Engineer: The target is a bacterial DUF3293 domain-containing protein: MRQLDQEQLLGAYRATRYVIRPHASTDGVEQVLRVGRLHPSLDAALAARGHREWAFLTAWNPGSRPRSKEENQRAQERLVSQLIAGGWGVAPAIGEAEDGSWSEQSLFVPGLPRADAERFGRAHGQVAVLVGRVGGPAELLFCSHAPAP

The starting design is a 64-residue minibinder: MKKKKKKTSEAAIRFYGADNPFAEVYGGMTDEEFEEWVDFIRRVARRLAPSPEEAERLVRRILQ

Computed backbone of the complex, before any changes:
Amino acid sequence: MRQLDQEQLLGAYRATRYVIRPHASTDGVEQVLRVGRLHPSLDAALAARGHREWAFLTAWNPGSRPRSKEENQRAQERLVSQLIAGGWGVAPAIGEAEDGSWSEQSLFVPGLPRADAERFGRAHGQVAVLVGRVGGPAELLFCSHAPAP
Amino acid sequence: MKKKKKKTSEAAIRFYGADNPFAEVYGGMTDEEFEEWVDFIRRVARRLAPSPEEAERLVRRILQ
């Protein structure tokens, strides 16, 4: 999958499983998020830890254009470095197509404010990131133009 | 369940110690998944911390 137009991107996002691997922030439970859905068990775990919002993002494949695994790994390390330096925790995650045709290593960031999620997504060339408020649905947040690396 | 994962991976036990509750928290990961995540976090921590000892403390903080 080289490059998608906007309709194909929206379809891909709706057909994506946003998987949070077991982590302390999820009470050791894997969670699967979907665009537009409520996630009560995740919400309960986050609320118990005092979080009001969250983000699911990646540095893989900027512009929705494939990169090598090595390039994607380096970009992901930079993103995590920035998140940790900013005081946020990270949980391991993966975005994957329902039909198994692709996957991207990703991060779940409990407590990351929506404005910061957009900023990180933009800085890392992402078309969109997934965000939510505790008690609300998961939603796509489209990033403005990213600077060139 | 159709795929049963151990409540506690052997890699997580080795990393945290059997008595540490975080070993159980990560029990739904395979050993390979856990080791890959730890290796990734170690690379990040080495970039951020001024010494190997501080990097390892940072790794353990991140993995909670």

How does it sit?

Analyst: Every structure and binding outcome here is computed, not measured. The binder's second helix lays Phe22, Val25 and Tyr26 along the target's Pro22–Ala24 loop. On its third helix, Trp37 meets target strand and loop residues Val90, Ala91, Pro92 and Leu107. Binder Phe40, Val44, Leu48 and Ile62 follow the target helix from Gln76 to Ile84, while binder Arg43 and Arg47 pair with its Glu77.

Engineer: Verdict on G28M, E33D, F40I and L48K?

Analyst: Detrimental, as predicted. Binder Met28 gains packing on target Pro22, and Asp33 a salt bridge to target Arg21. But Ile40 trades the phenyl ring's broad contact for target Gln73, and Lys48 only grazes the helix. Those losses may outweigh the gains.

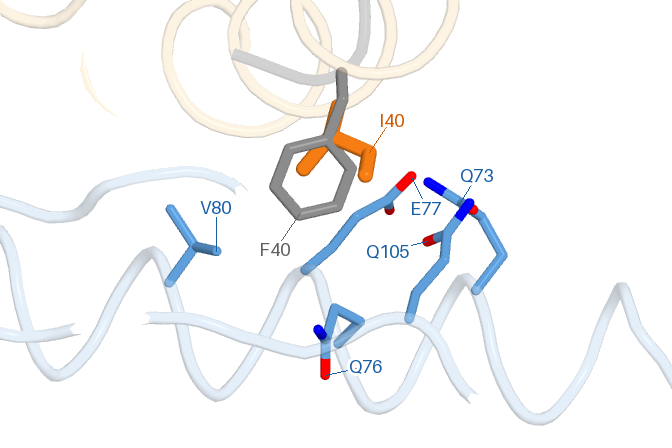
F40I beside target Gln73, Gln76, Glu77 and Val80, with the old side chain gray, the new orange and target residues blue. Only one of the repeated predictions is pictured each time, with dashes for its possible hydrogen bonds; the discussion ignores those that don't recur across predictions.

Engineer: How would you characterise the impact of E33P, L48V and L58G on the bound state?

Analyst: It is predicted to be greatly destabilised, with no reliable pose. Valine shortens the side chain covering target Ser81 and Ile84, and proline and glycine may weaken the binder's helices.

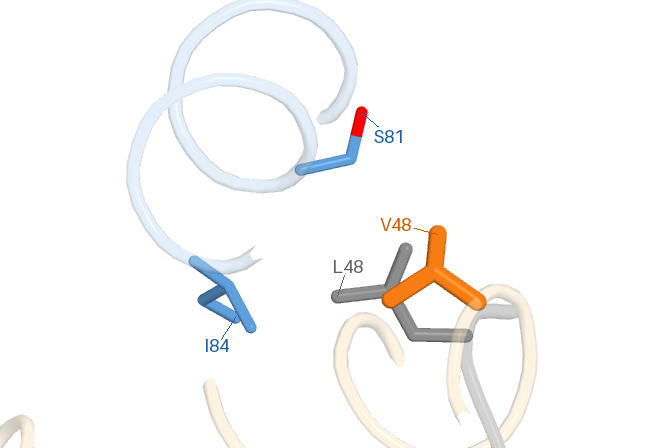
L48V beside target Ser81 and Ile84.

Engineer: Are F40T, I41F, R43Y and Q64G favourable for binding?

Analyst: No, strongly unfavourable in the prediction, which cannot place this candidate. Losing the ring against target Val80 and a positive charge beside target Glu77 could both contribute.

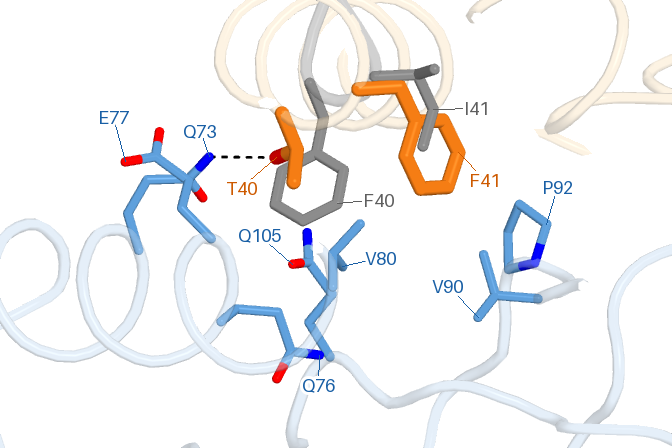
F40T and I41F near target Glu77, Val80 and Val90.

Engineer: Verdict on Y26T, W37I, I41L and V44Q?

Analyst: Predicted to be highly detrimental, leaving the pose uncertain. Smaller side chains replace the aromatics on target Pro22 and Pro92, and polar glutamine replaces the valine against target Val80, probably eroding hydrophobic packing.

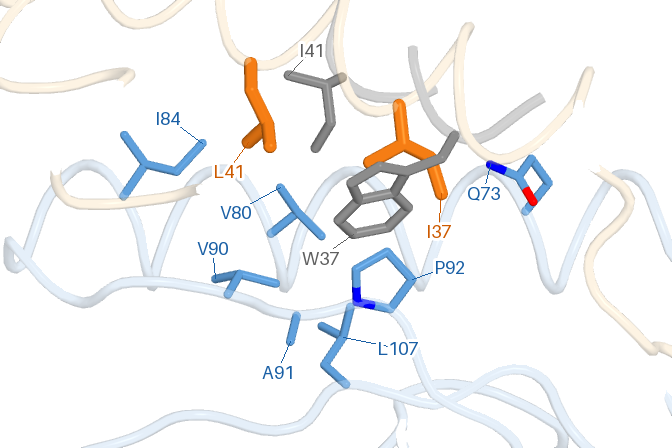
W37I and I41L near target Val80, Val90, Pro92 and Leu107.

Engineer: How do F40M, V44D, L48Q and L58F affect the bound state?

Analyst: The modelled complex is severely destabilised, and no dependable arrangement emerges. Aspartate at binder position 44 would put a negative charge near target Glu77 and Val80, plausibly a poor match for both.

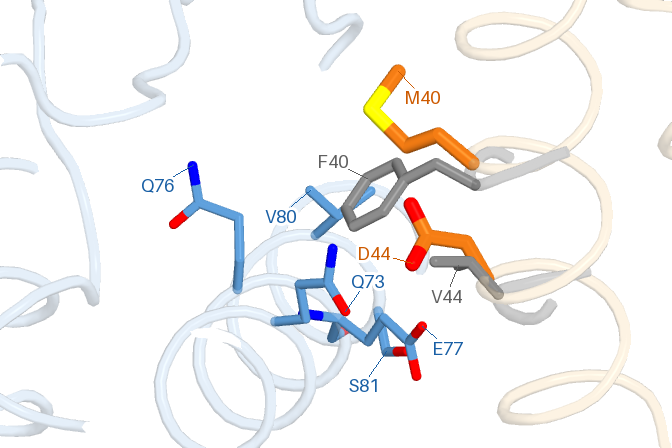
F40M and V44D laid onto the earlier pose, near target Glu77, Val80 and Ser81.

Engineer: Would V25G, Y26F, E33D and R47Q favour binding?

Analyst: No, they are predicted to be very unfavourable. Without a trustworthy pose I can only infer why: the binder gives up a side chain on target His23 and Ala24, a hydroxyl near that loop, and a charge paired with target Glu77.

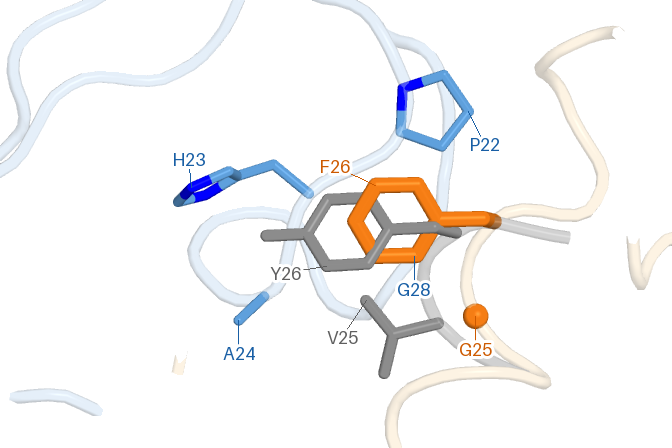
V25G and Y26F laid onto the earlier pose, beside target Pro22, His23 and Ala24.

Engineer: Verdict on K6R, S9N and Y16F?

Analyst: Beneficial in the prediction, so this candidate replaces the start as the incumbent. Unlike lysine, binder Arg6 hydrogen-bonds to the backbone of target Asp27, perhaps helped by its reach. Binder positions 9 and 16 still make no lasting contact. Elsewhere, new hydrogen bonds join binder Tyr26 to target Ala24's backbone, and binder Gly28's backbone to target Arg21. No single edit can take the credit.

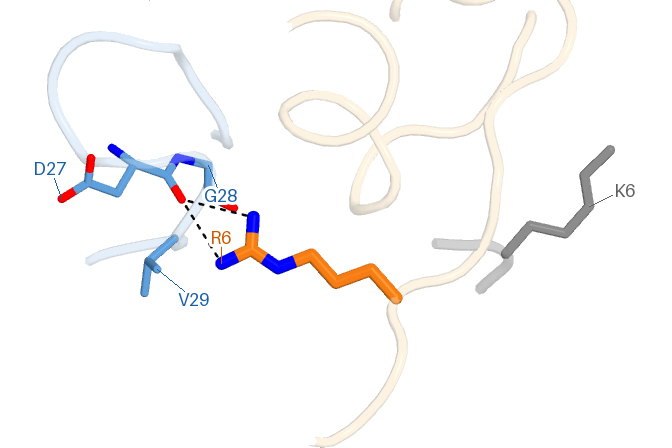
K6R near target Asp27, Gly28 and Val29, with the old binder laid onto the new pose.

Engineer: What do R6H, F40Y and L63V do to the bound state?

Analyst: Its predicted stability is essentially unaltered, so the incumbent stays. Binder His6 loses the bond to target Asp27, while Tyr40 covers less but keeps target Glu77 and Val80. Fresh packing on target Ile84 and Ala85 may compensate.

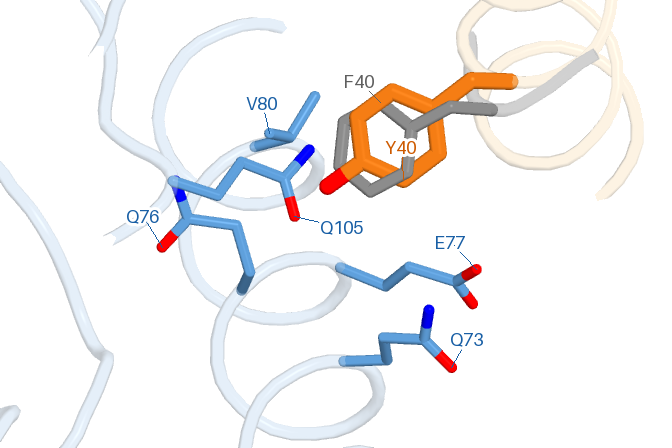
F40Y beside target Gln73, Gln76, Glu77 and Val80.

Engineer: Are Y26A, E33P, I41L and L48M favourable?

Analyst: No, predicted binding is far poorer, with no credible pose. Alanine removes the ring on target Pro22 and His23. Proline removes the salt bridge that binder Glu33 now makes with target Arg21, and may strain the third helix.

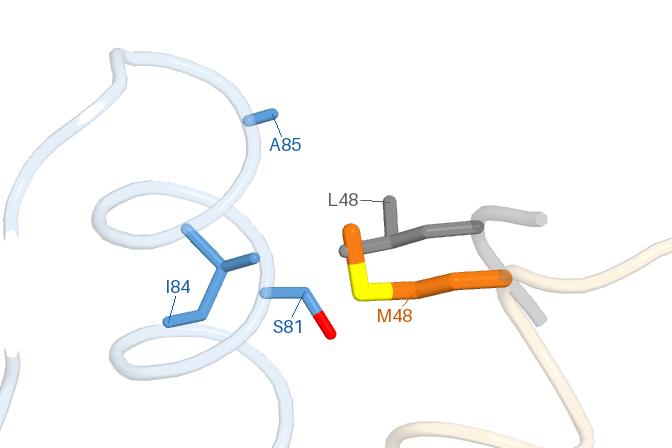
L48M beside target Ser81, Ile84 and Ala85.

Engineer: Verdict on E10R, I13A, L58V and R61K?

Analyst: Predicted to be beneficial, and all four carry forward into a new incumbent. Binder Val58 rests on target Ile84 as leucine did, the other edited positions have no persistent target contact, and binder Val25 loses target His23. The contacts don't explain this gain.

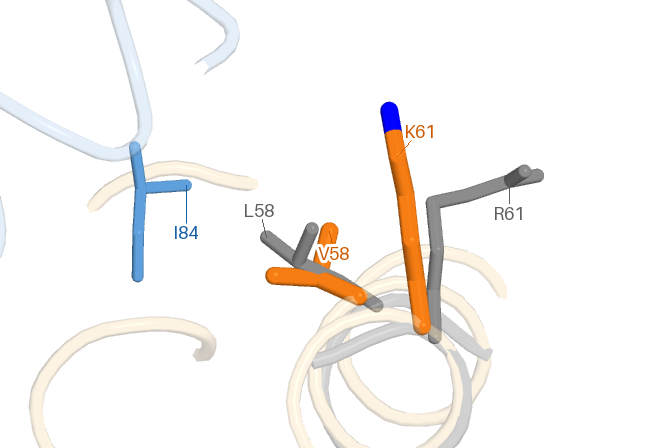
L58V and R61K shown with target Ile84.

Engineer: How would you characterise the bound state with V25R, F40S and L63K?

Analyst: Greatly destabilised in the prediction, and differently posed. Binder residue 25 moves from target Ala24 to Ser68 and Lys69. Binder Ser40 loses the target helix, probably being too small and polar to replace phenylalanine.

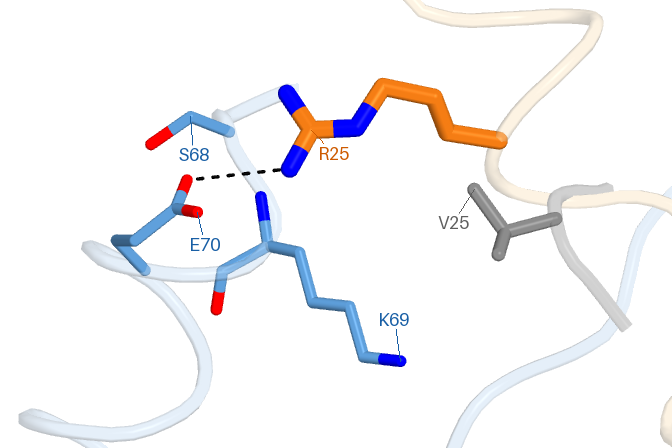
V25R near target Ser68, Lys69 and Glu70, with the old binder laid onto the new pose.

Engineer: Do E33N, R43Y, L48Y and Q64M favour binding?

Analyst: No, the computed effect is unfavourable. Both new tyrosines find packing on the target helix, but neutral Asn33 and Tyr43 forfeit the binder's salt bridges to target Arg21 and Glu77. Binder Gly28 also loses its hydrogen bond. The new contacts apparently cannot make up the difference.

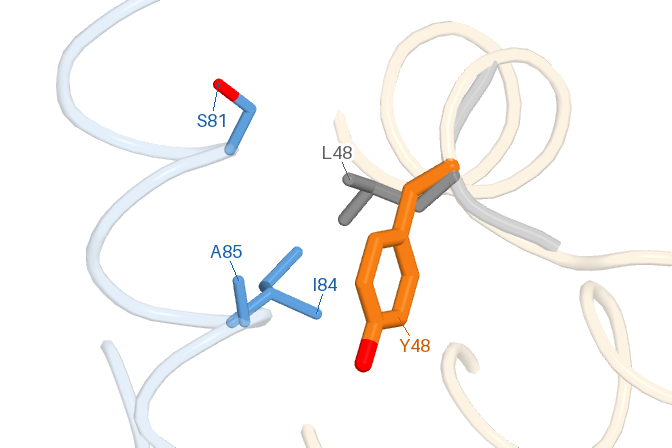
L48Y beside target Ser81, Ile84 and Ala85.

Engineer: Verdict on F22I, Y26V and L63W?

Analyst: Strongly detrimental to predicted binding. Binder Ile22 and Val26 only skim the target loop where the rings used to rest, and Trp63 adds little contact despite its bulk. The branched replacements seem to lack the necessary reach.

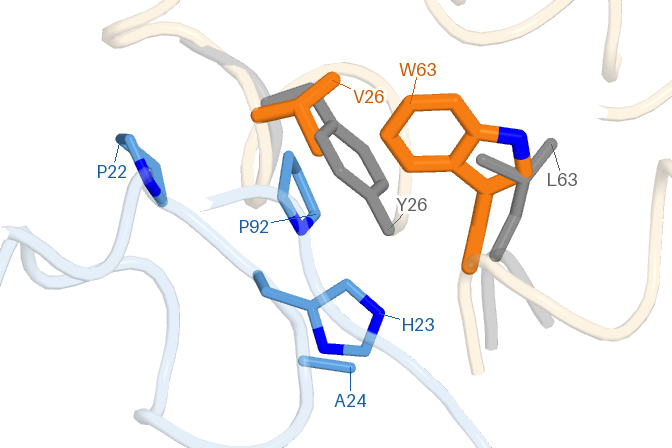
Y26V and L63W near target Pro22, His23, Ala24 and Pro92.

Engineer: What is the impact of E33D, V44T and Q64Y on the bound state?

Analyst: It is predicted to be sharply destabilised. Target Arg21 loses its bonds to binder residues 28 and 33, binder Thr44 loses target Glu77, and Tyr64 stays peripheral. Aspartate reached target Arg21 in the first candidate, so its shortness is not a full explanation. Threonine's hydroxyl may also sit poorly against target Val80.

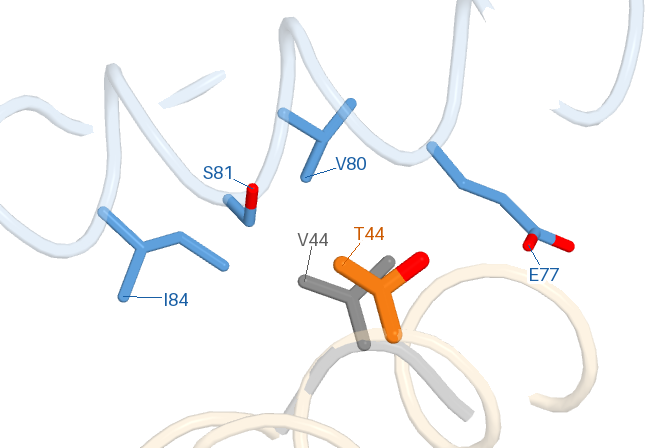
V44T beside target Glu77, Val80, Ser81 and Ile84.

Engineer: Are I41L, R43F, V58Y and I62F favourable?

Analyst: No, unfavourable as modelled. Binder Phe62 adds contact with target Gly89, but Tyr58 leaves target Ile84. Binder Phe43 lies against target Glu77 without arginine's charge pairing, which may add to the cost.

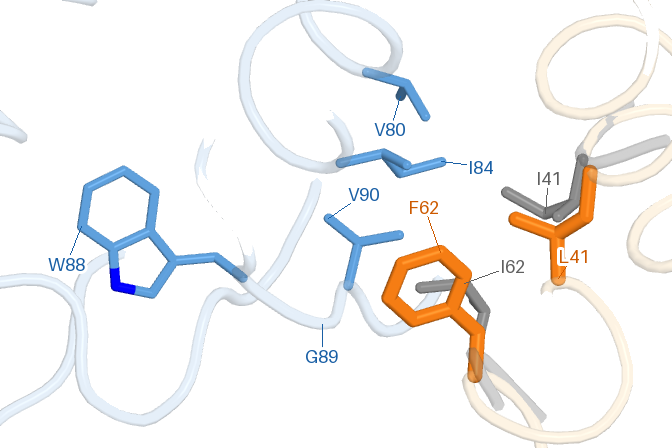
I62F and I41L near target Val80, Ile84, Gly89 and Val90.

Engineer: Verdict on F22L, Y26R, M29Q and L63H?

Analyst: Highly detrimental in the prediction, with a changed pose. Binder Leu22 and Arg26 let go of the target loop, and residue 29 shifts from target Pro22 to Ile94. This again suggests that the aromatics help position the binder.

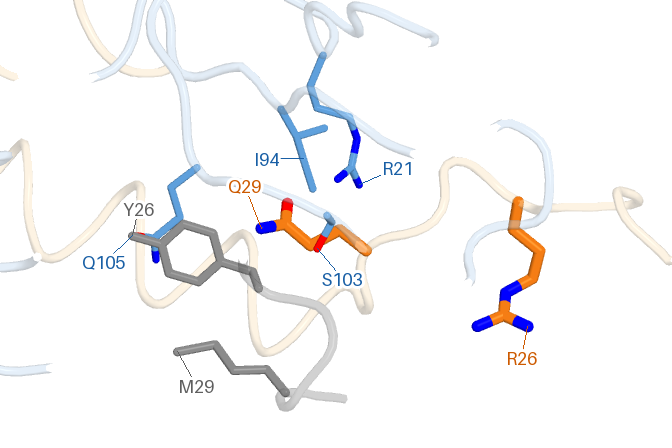
M29Q and Y26R with target Arg21, Ile94, Ser103 and Gln105, the old binder laid onto the new pose.

Engineer: Which design is best overall?

Analyst: The incumbent carrying K6R, S9N, E10R, I13A, Y16F, L58V and R61K. Its predicted binding is far better than the start's, and its interface is confidently modelled. Its sequence is: MKKKKRKTNRAAARFFGADNPFAEVYGGMTDEEFEEWVDFIRRVARRLAPSPEEAERVVRKILQ

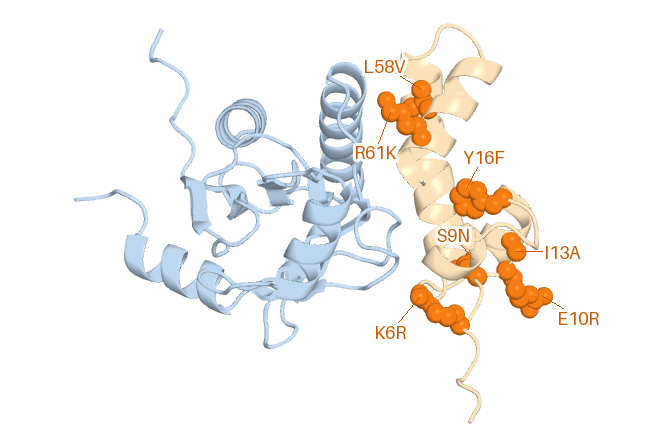
The final complex, with the target pale blue, the binder pale orange and side chains that differ from the start as orange spheres.

Engineer: What does this target want from a binder?

Analyst: The predictions favour aromatics at binder positions 22 and 26 against the target's Pro22–Ala24 loop, and Trp37 against target Val90 to Pro92 and Leu107. Along the target helix, they favour a ring at binder position 40, where tyrosine appears tolerable, followed by aliphatic Val44, Leu48, Val58 and Ile62, covering target Val80 and Ile84. Complementary charges flank this packing: binder Glu33 with target Arg21, which also bonds to binder Gly28's backbone, and binder Arg43 with target Glu77.

They disfavour shrinking those rings, making the hydrophobic positions polar, neutralising the salt bridges, or putting proline or glycine into the helices. Both predicted gains leave the central residues intact and edit around them. Because the edits come in groups, each preference for a single position remains an inference.